# Side-chain swaps in an antibody Fv modelled against ribosomal protein uL30

The surface covered by the starting antibody Fv lay mainly on a helical face of bacterial uL30, a protein of the large ribosomal subunit, and extended to a neighbouring loop and strand. All structures and binding outcomes below were computed, and none was measured.

Target sequence: MTKVRIKQIRSAIDRSTKQKRTLQALGLRKINASVEHQLNDNIRGMIFRVSHLVEVEEISGTDGSETKAAGGQSVNAIAEEE

Starting design: VH: DVQLQESGPSLVKPSQTLSLTCSVTGDSAAPALWSWIRKFPGNRLEYMGYVVTESFAFYNPSLKSRISITRDTSKNQYYLDLNSVTTEDTATYYCANGRGDYWGQGTLVTVSA VL: DIVLTQSPATLSVTPGNSVSLSCRASQSIDDDLHWYQQKSHESPRLLIKAASTLQSGIPSRFSGSGSGTDFTLSINSVETEDFGMYFCQQYYTELITFGGGTKLEIK

Structure prediction before any mutation:
């Protein structure tokens, strides 16, 4: 199970509707915004579509009491609390 | 501006593993995905796959049993391992960013006894 | 796999004339198509992205058109530096595929 942080590094202005919808589906709304997701084929496909607009960093699982929920649409809530 | 440079052996024997490194330099942010592409004699191009994180990749199904693409973010490098090569794997190997926006110079790998 | 068929395989042209290169996809790929130039002993160079968007730094004599299954790269007034191979590439799916190429050569 791989968890990633996805950061929007380029603006969606002047990008196709498909790219804008993909960013929205990831939970990214503006440059420098970040979201966390558990990687799966669907998330990988979204990253592929907007690969020139984002950067991706693998996260060691942040298990334990200090973890707060990110604004992302993660389904890995059991391991992260909050 | 991003520069990509392939490195590794130019000659590999059949049945061995072909291992290549792509080194990334420049002022680009850490890009989302990095690709390997090869060009066979006769100018046919084949997309091999890409890596997203240090261990999460997409592979061309025709190579899936033999290919591994990995990344070391601390070194700004990513790697190609192609197992059990044959002479049909002789090609120029390129690393590229994303979906092919920028390409390395390419490195010819010959598979021969 | 999405097959891209490029035609003609070879195109001989006198510098100064204009040419069009064809790329046809086996299924609709919207506008998810790049065009590349590759000269001898060089790596591929992105010319056109998303079927019709000229890449920064590419001369305006290059243009792209089409969507769906039929795509065209046009070179207005070919210059001697333009000779070489041209490839189309689709990225509609994660399994990126390339056309077989068109060789543009001096007549």
């Amino acid at each position: 199970m791989t968890k990633v942080r996805i950061k929007q590094i380029r603006s969606a202005i002047d990008r196709s509707t498909k790219q804008k919808r993909t960013l929205q589906a990831l939970g990214l709304r503006k440059i420098n915004a970040s979201v966390e997701h558990q990687l799966n084929d669907n998330i990988r496909g979204m990253i592929f579509r907007v690969s020139h607009l984002v950067e991706v960093e693998e996260i060691s699982g942040t298990d334990g009491s200090e973890t707060k929920a990110a604004g992302g649409q993660s389904v890995n809530a059991i391991a992260e609390e909050e | 501006d991003v520069q990509l440079q392939e490195s590794g052996p130019s000659l590999v024997k059949p049945s061995q593993t072909l291992s290549l490194t792509c080194s990334v330099t420049g002022d680009s942010a850490a890009p989302a995905l990095w690709s390997w592409i090869r060009k066979f004699p006769g100018n046919r191009l084949e997309y091999m796959g890409y890596v997203v994180t240090e261990s999460f990749a997409f592979y061309n199904p025709s190579l899936k049993s033999r290919i591994s693409i990995t990344r070391d973010t601390s070194k700004n490098q990513y790697y190609l391992d192609l197992n059990s090569v044959t002479t049909e794997d002789t090609a120029t190997y390129y690393c590229a960013n994303g979906r092919g926006d920028y390409w390395g110079q390419g490195t010819l790998v010959t598979v021969s006894a | 796999d999405i097959v891209l068929t490029q035609s003609p395989a070879t195109l001989s042209v006198t510098p100064g004339n204009s040419v069009s290169l064809s790329c046809r996809a086996s299924q609709s790929i919207d506008d998810d198509l790049h065009w590349y130039q590759q000269k001898s002993h060089e790596s591929p160079r992105l010319l056109i992205k998303a079927a019709s968007t000229l890449q920064s730094g590419i001369p305006s004599r290059f243009s792209g058109s089409g969507s769906g299954t039929d795509f065209t790269l046009s070179i207005n007034s070919v210059e001697t530096e333009d000779f070489g191979m041209y490839f189309c590439q689709q990225y509609y799916t994660e399994l990126i595929t390339f056309g077989g190429g068109t060789k543009l050569e001096i007549k």

The prefixes H: and L: mark the binder's heavy and light chains, and unprefixed residues belong to the target. Numbering is sequential along each chain and follows no antibody scheme.

At the outset, H:Leu33, H:Tyr50, H:Arg99, L:Tyr91, L:Glu94 and L:Ile96 surrounded the helical Phe48. L:Glu94 also paired with Arg44, L:Asp30 and L:Asp32 paired with Lys18, and CDR-H2 reached Glu58 on the strand. Each variant was built from and compared with the best design to that point, called the reference.

## H:Thr53→Ile

The H:Thr53→Ile mutant left predicted binding about the same, and the reference stood. In CDR-H2, threonine had hydrogen-bonded to Glu58, whereas isoleucine only packed against it and Val56. Elsewhere, L:Asp32 gained a salt bridge to Arg49, and H:Glu54 no longer lay near the like charge of Glu58. These changes may have offset the lost bond.

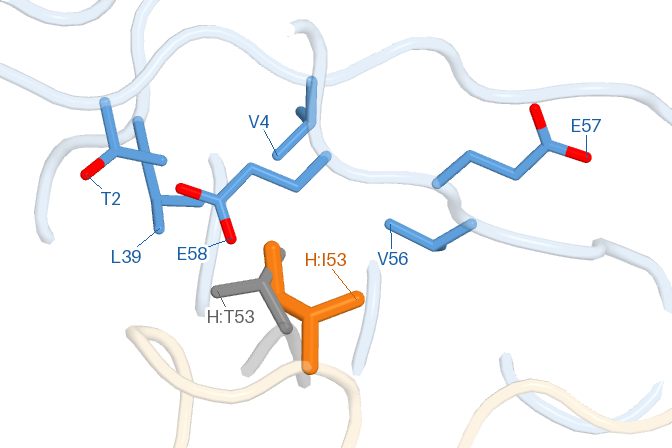
H:Thr53→Ile near Val56 and Glu58, with the old side chain gray, the new one orange and target residues blue. Only one of the repeated predictions is pictured each time, with dashes for its possible hydrogen bonds; the text follows the consensus of the predictions, so the two can differ.

## H:Phe56→Tyr/L:Tyr92→Asp

With H:Phe56→Tyr/L:Tyr92→Asp, modelled binding improved, and this variant became the reference. In a shifted pose, the CDR-H2 tyrosine kept phenylalanine's packing on Leu39, Asn40 and Arg44 and added hydrogen bonds to Asp41 and its backbone. In CDR-L3, aspartate replaced a tyrosine that had no steady contact and formed a salt bridge with Lys18. Both swaps supplied complementary polar groups, but their contributions could not be separated here.

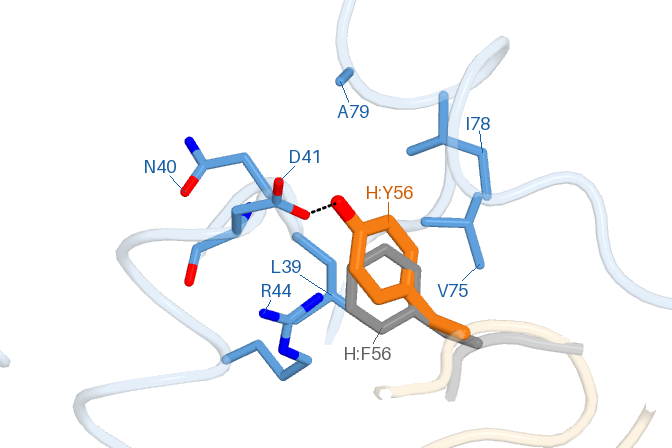
H:Phe56→Tyr near Leu39, Asn40, Asp41 and Arg44, with the old binder laid onto the new pose.

## H:Arg99→Tyr

Judged against the reference, H:Arg99→Tyr conferred better predicted binding and was carried forward. The CDR-H3 arginine had packed on Phe48 and hydrogen-bonded to His52 and the Arg49 backbone. Tyrosine packed on both Phe48 and His52 and bonded to the backbone of Phe48 and Arg49. The pose shifted, adding CDR-H1 contacts with Arg10, Ser51 and His52. A neutral ring with a hydrogen-bond donor probably suited this aromatic patch better than a positive charge beside Arg49.

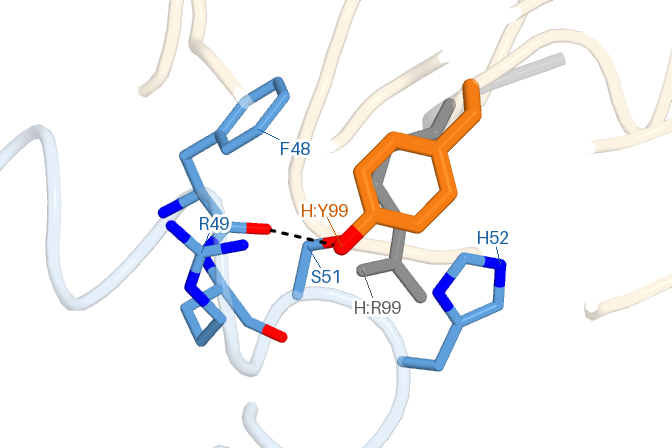
H:Arg99→Tyr beside Phe48, Arg49, Ser51 and His52.

## H:Thr53→Ile

Checked in silico on the updated reference, H:Thr53→Ile looked like a large downgrade and was dropped. Isoleucine again gave up the hydrogen bond to Glu58, packing on Val56, Glu57 and Glu58. This time H:Glu54 also lost its backbone bond to Glu58. A weaker hold on the strand may explain why a previously tolerated swap became costly.

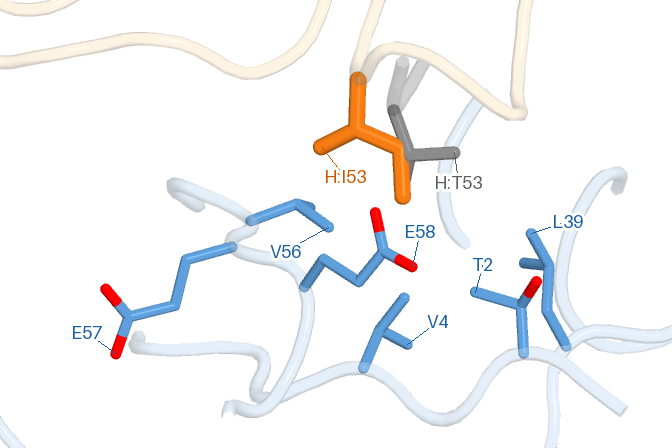
H:Thr53→Ile beside Val56, Glu57 and Glu58.

## L:Glu94→Ser

The L:Glu94→Ser mutant showed greatly diminished predicted binding and was not kept. The CDR-L3 glutamate had formed a salt bridge with Arg44 and packed on Phe48. Serine hydrogen-bonded to Asp41 and Arg44, but the pose shifted and H:Tyr50 also left Phe48. A short, neutral side chain apparently could not replace glutamate's charge and reach.

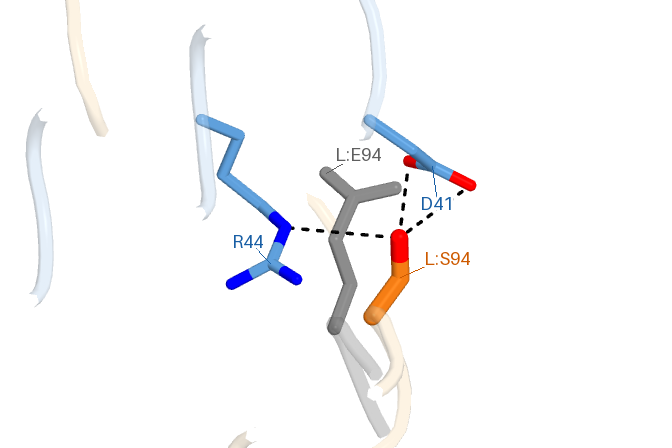
L:Glu94→Ser near Asp41 and Arg44, with the old binder laid onto the new pose.

## H:Tyr99→Asp

For H:Tyr99→Asp, computed binding became much worse, so tyrosine stayed. Aspartate retained contact with His52 but lost the packing on Phe48 and the bonds to the Phe48 and Arg49 backbone. As the pose moved, H:Asp101 lost His52 and L:Lys49 approached the like-charged Arg15. The site seemed to need a ring and a donor, and a carboxylate offered neither.

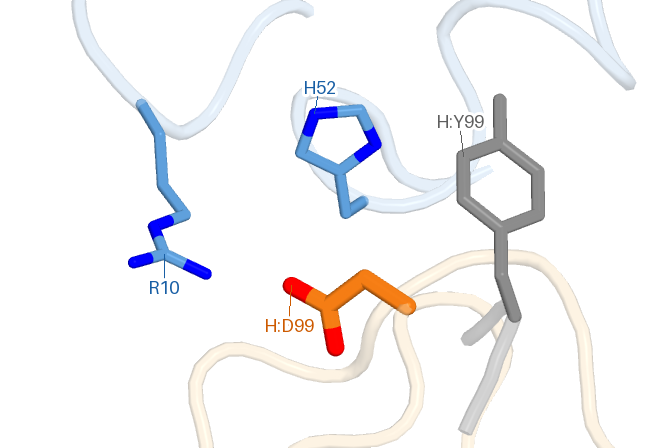
H:Tyr99→Asp near Arg10 and His52, with the old binder laid onto the new pose.

## H:Ala32→Pro/H:Val52→Ile

Relative to the reference, H:Ala32→Pro/H:Val52→Ile conferred improved predicted binding, and both swaps were adopted. In CDR-H1, proline kept alanine's packing on Ser51 and Val56 but lost the backbone bond to Ser51, while neighbouring H:Pro31 gained contact with that serine. In CDR-H2, valine had touched Ile47 and Val56, whereas the longer isoleucine met Leu39 and Arg44. A stiffer loop or better nonpolar packing could have been responsible.

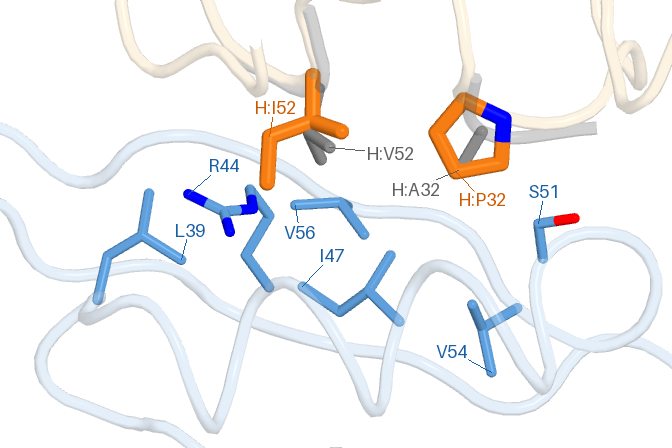
H:Ala32→Pro/H:Val52→Ile among Leu39, Arg44, Ile47, Ser51 and Val56.

## H:Ile52→Glu/L:Tyr91→Arg

In the model, H:Ile52→Glu/L:Tyr91→Arg looked like a severe loss of binding and was discarded. Isoleucine had packed on Leu39 and Arg44, and the CDR-L3 tyrosine had only grazed Phe48. The variant could not be placed reliably, so its contacts were unknown. Either new charge may have been poorly accommodated beside nonpolar surface.

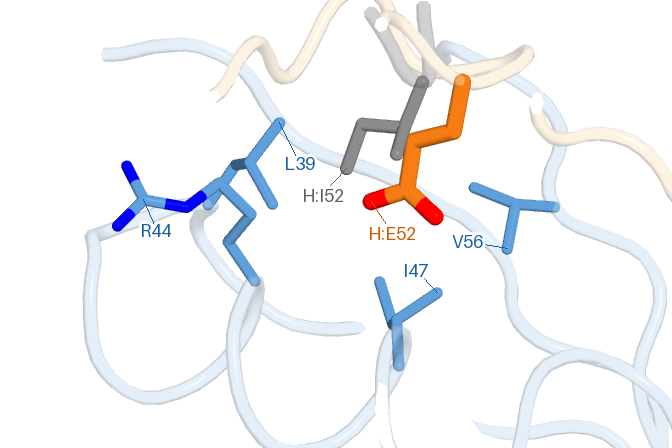
H:Ile52→Glu near Leu39, Arg44, Ile47 and Val56, with the variant laid onto the earlier design's pose.

## L:Tyr91→Phe/L:Asp92→Trp

The L:Tyr91→Phe/L:Asp92→Trp mutant had diminished predicted binding and was set aside. Phenylalanine, like tyrosine, only brushed Phe48. Tryptophan gave up aspartate's salt bridge to Lys18 and made a backbone bond to Arg49, while H:Pro31 lost Ser51 and His52. The missing charge pair was a plausible cause, although the swaps were not tested separately.

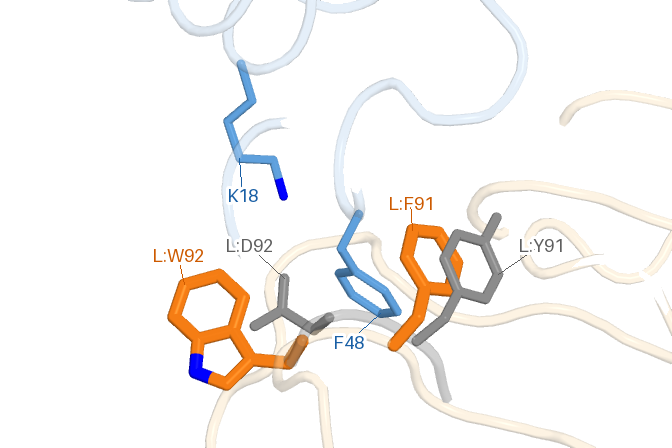
L:Tyr91→Phe/L:Asp92→Trp near Lys18 and Phe48.

## H:Pro31→Arg/H:Tyr56→Asn

With H:Pro31→Arg/H:Tyr56→Asn, modelled binding worsened, and the reference was retained. Arginine lost proline's packing on Ser51 and His52 and lay near the positive Arg10. Asparagine touched Thr2 and Leu39 but lacked tyrosine's contacts with Asn40, Asp41 and Arg44. Charge repulsion and the missing ring may each have contributed.

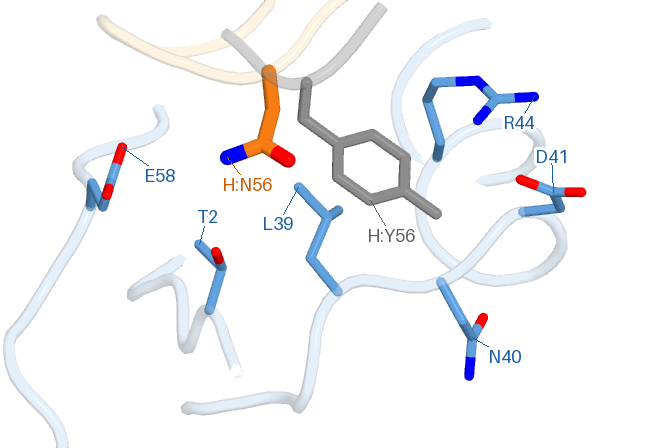
H:Tyr56→Asn near Thr2, Leu39, Asn40, Asp41 and Arg44.

## H:Tyr50→Phe/H:Tyr56→Arg

Compared with the reference, H:Tyr50→Phe/H:Tyr56→Arg conferred weaker predicted binding and was not adopted. Phenylalanine preserved the CDR-H2 packing on Arg44 and Phe48. Arginine packed on Leu39 and bonded to its backbone, but lost Asn40, Asp41 and Arg44. The contacts thus pointed toward H:56, where a flexible cation may have fitted beside Arg44 less well than a ring.

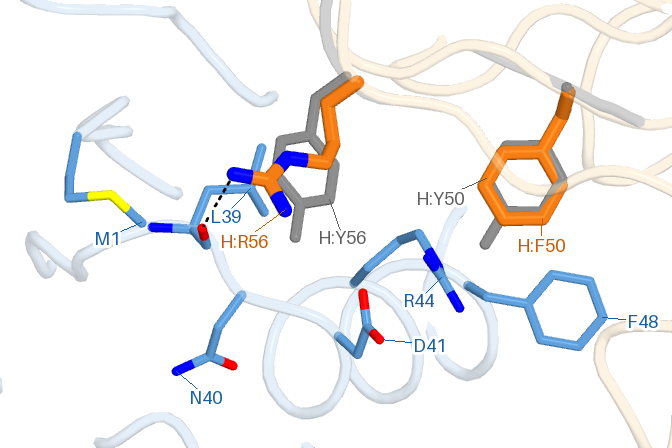
H:Tyr50→Phe/H:Tyr56→Arg near Leu39, Asp41, Arg44 and Phe48.

## H:Tyr50→Leu/H:Tyr99→Phe

Evaluated in silico, H:Tyr50→Leu/H:Tyr99→Phe looked far weaker, and both tyrosines were kept. Leucine still met Phe48 but no longer Arg44. Phenylalanine packed on Phe48, Arg49 and His52 but, lacking a hydroxyl, made no bonds to the helix backbone. The pose shifted, and H:Pro31 and H:Pro32 left Ser51. Loss of the H:50 ring, the H:99 hydroxyl or both could have accounted for the drop.

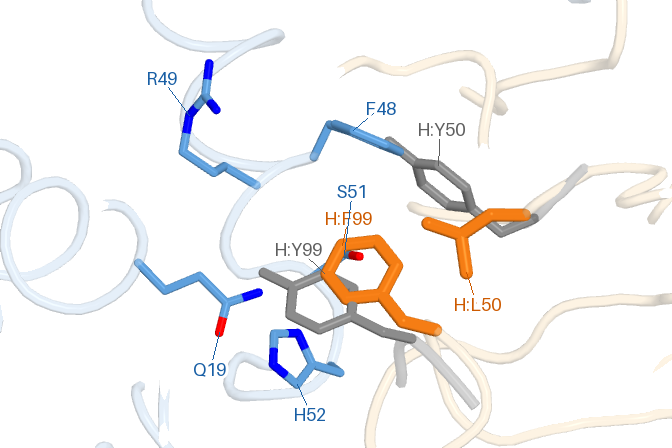
H:Tyr50→Leu/H:Tyr99→Phe near Phe48, Arg49 and His52, with the old binder laid onto the new pose.

## H:Thr53→Gly/H:Phe58→Leu

The H:Thr53→Gly/H:Phe58→Leu mutant reduced predicted binding and was dropped. Threonine had packed on Glu58 in this reference, whereas glycine scarcely reached it. Leucine kept phenylalanine's contact with Arg44, but H:Ala57 lost its backbone bond to that arginine and H:Ile52 left Leu39. The smaller residues may together have loosened CDR-H2.

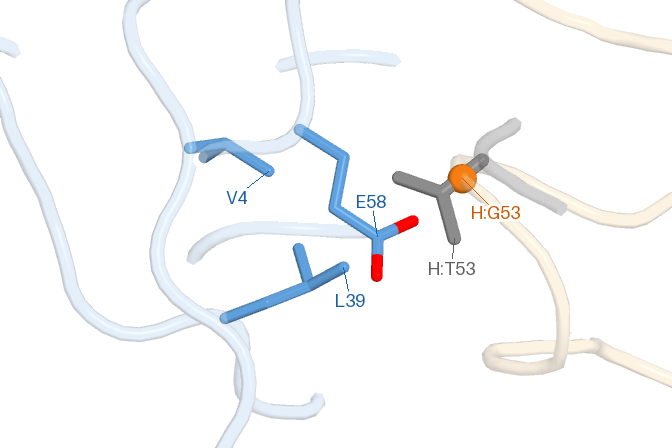
H:Thr53→Gly near Val4, Leu39 and Glu58.

## H:Pro32→Ala/H:Tyr56→Phe

For H:Pro32→Ala/H:Tyr56→Phe, computed binding stayed roughly where it was, and the reference was unchanged. Alanine regained the backbone bond to Ser51 but no longer packed on Val56. Phenylalanine held Leu39 and Arg44 while losing Asn40 and the bonds to Asp41. Unless their effects cancelled, neither the proline nor the hydroxyl was essential.

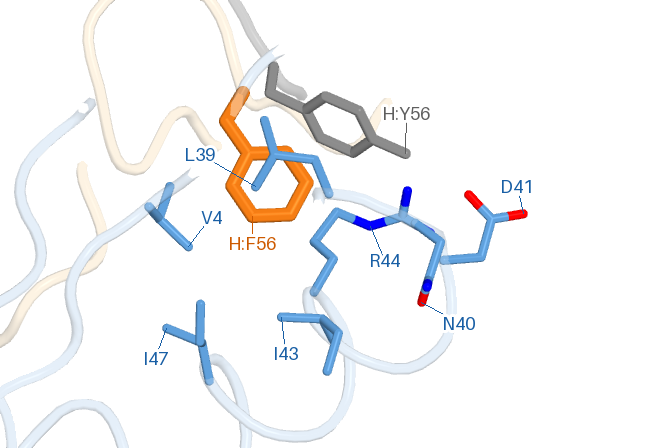
H:Tyr56→Phe near Leu39, Asn40, Asp41 and Arg44.

## H:Tyr56→Asn/L:Thr93→Ile

Against the reference, H:Tyr56→Asn/L:Thr93→Ile conferred much poorer predicted binding and was rejected. Of tyrosine's partners, asparagine retained only Leu39, and H:Ala57 lost its bond to Arg44. In CDR-L3, threonine and isoleucine alike made only marginal contact with Phe48. The missing ring was again a likely factor, but the contacts did not explain why this loss exceeded that of the earlier asparagine variant.

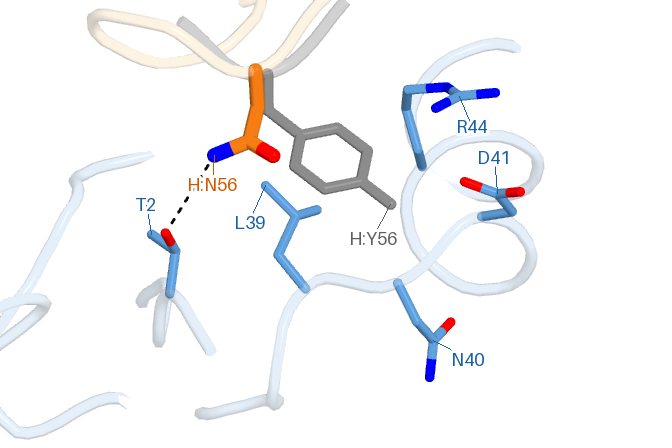
H:Tyr56→Asn near Leu39, Asn40, Asp41 and Arg44.

## H:Ile52→Trp/H:Phe58→Asp

When modelled, H:Ile52→Trp/H:Phe58→Asp looked like a major downgrade and was not carried forward. Tryptophan added Ile47 to isoleucine's contacts with Leu39 and Arg44. Aspartate, despite its complementary charge, made no lasting contact where phenylalanine had packed on Arg44. The pose shifted, and H:Tyr50 also left Arg44. Excess bulk at H:52 or lost aromatic cover at H:58 may have unsettled the loop.

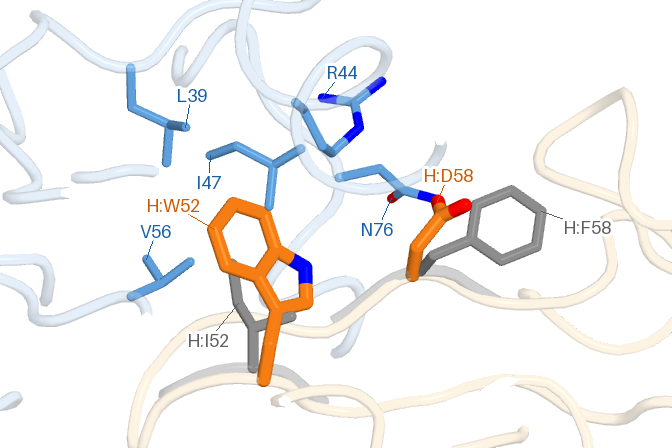
H:Ile52→Trp/H:Phe58→Asp near Leu39, Arg44 and Ile47, with the old binder laid onto the new pose.

## H:Pro31→Lys/H:Asp101→Arg

The H:Pro31→Lys/H:Asp101→Arg mutant showed lower predicted binding and was not kept. Lysine found no stable partner where proline had met Ser51 and His52. In CDR-H3, arginine lost aspartate's hydrogen bond and packing with His52 and approached Arg10. H:Tyr99 also left His52 as the pose shifted. Added positive charge probably suited this edge of the site poorly.

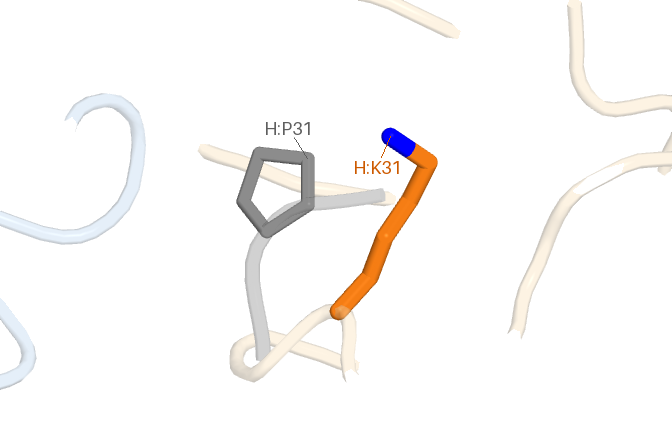
H:Pro31→Lys, with the old binder laid onto the new pose and no target residue close enough to be drawn.

## H:Pro31→Gln/H:Tyr56→Phe

With H:Pro31→Gln/H:Tyr56→Phe, predicted binding was essentially preserved, and the reference stood. Glutamine kept proline's packing on Ser51 and His52 and added a hydrogen bond to Ser51, although H:Tyr99 and H:Asp101 lost His52. Phenylalanine kept the packing on Leu39, Asn40 and Arg44 without bonding to Asp41. This again suggested that the H:56 ring mattered more than its hydroxyl.

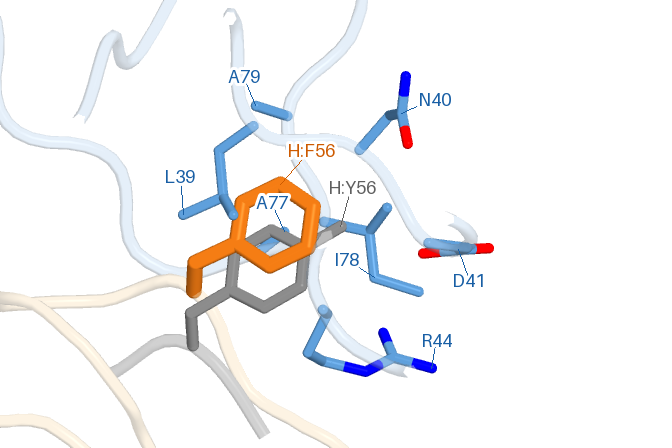
H:Tyr56→Phe beside Leu39, Asn40, Asp41 and Arg44.

## The resulting design

The best design carried H:Ala32→Pro/H:Val52→Ile/H:Phe56→Tyr/H:Arg99→Tyr/L:Tyr92→Asp. It was predicted to bind far better than the starting Fv, with a confidently modelled interface.

Final design: VH: DVQLQESGPSLVKPSQTLSLTCSVTGDSAAPPLWSWIRKFPGNRLEYMGYVITESYAFYNPSLKSRISITRDTSKNQYYLDLNSVTTEDTATYYCANGYGDYWGQGTLVTVSA VL: DIVLTQSPATLSVTPGNSVSLSCRASQSIDDDLHWYQQKSHESPRLLIKAASTLQSGIPSRFSGSGSGTDFTLSINSVETEDFGMYFCQQYDTELITFGGGTKLEIK

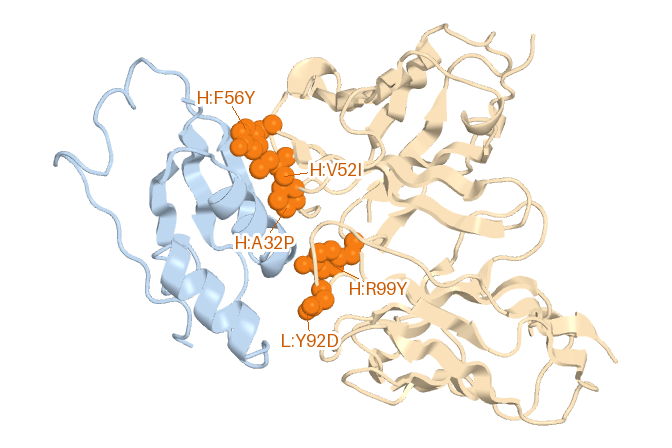
The whole final complex, with the target pale blue, the binder pale orange and side chains differing from the start as orange spheres.

## What the predictions favored on this surface

Phe48 and Arg44 formed the centre of the site, and the clearest evidence came from single swaps beside them. The predictions favored tyrosine over arginine or aspartate at H:99, where it packed on Phe48 and bonded to the helix backbone. They also favored glutamate over serine at L:94, opposite Arg44. H:Leu33 and L:Ile96 supplied nonpolar packing on Phe48 but were never varied.

Paired swaps supported the remaining preferences less directly. The better designs had aromatic rings at H:50, H:56 and H:58 around Arg44, with either tyrosine or phenylalanine tolerated at H:56, and a medium-sized aliphatic residue at H:52. At the rim, they placed L:Asp92 opposite Lys18 alongside L:Asp30 and L:Asp32. They also kept H:Asp101 by His52 and neutral residues at H:31 and H:32 against Ser51.

The predictions argued against positive charge near Arg10, new charges beside the nonpolar core, and removal of the CDR-H2 rings. Threonine remained the safest choice at H:53, where isoleucine was tolerated in one background and very costly in another.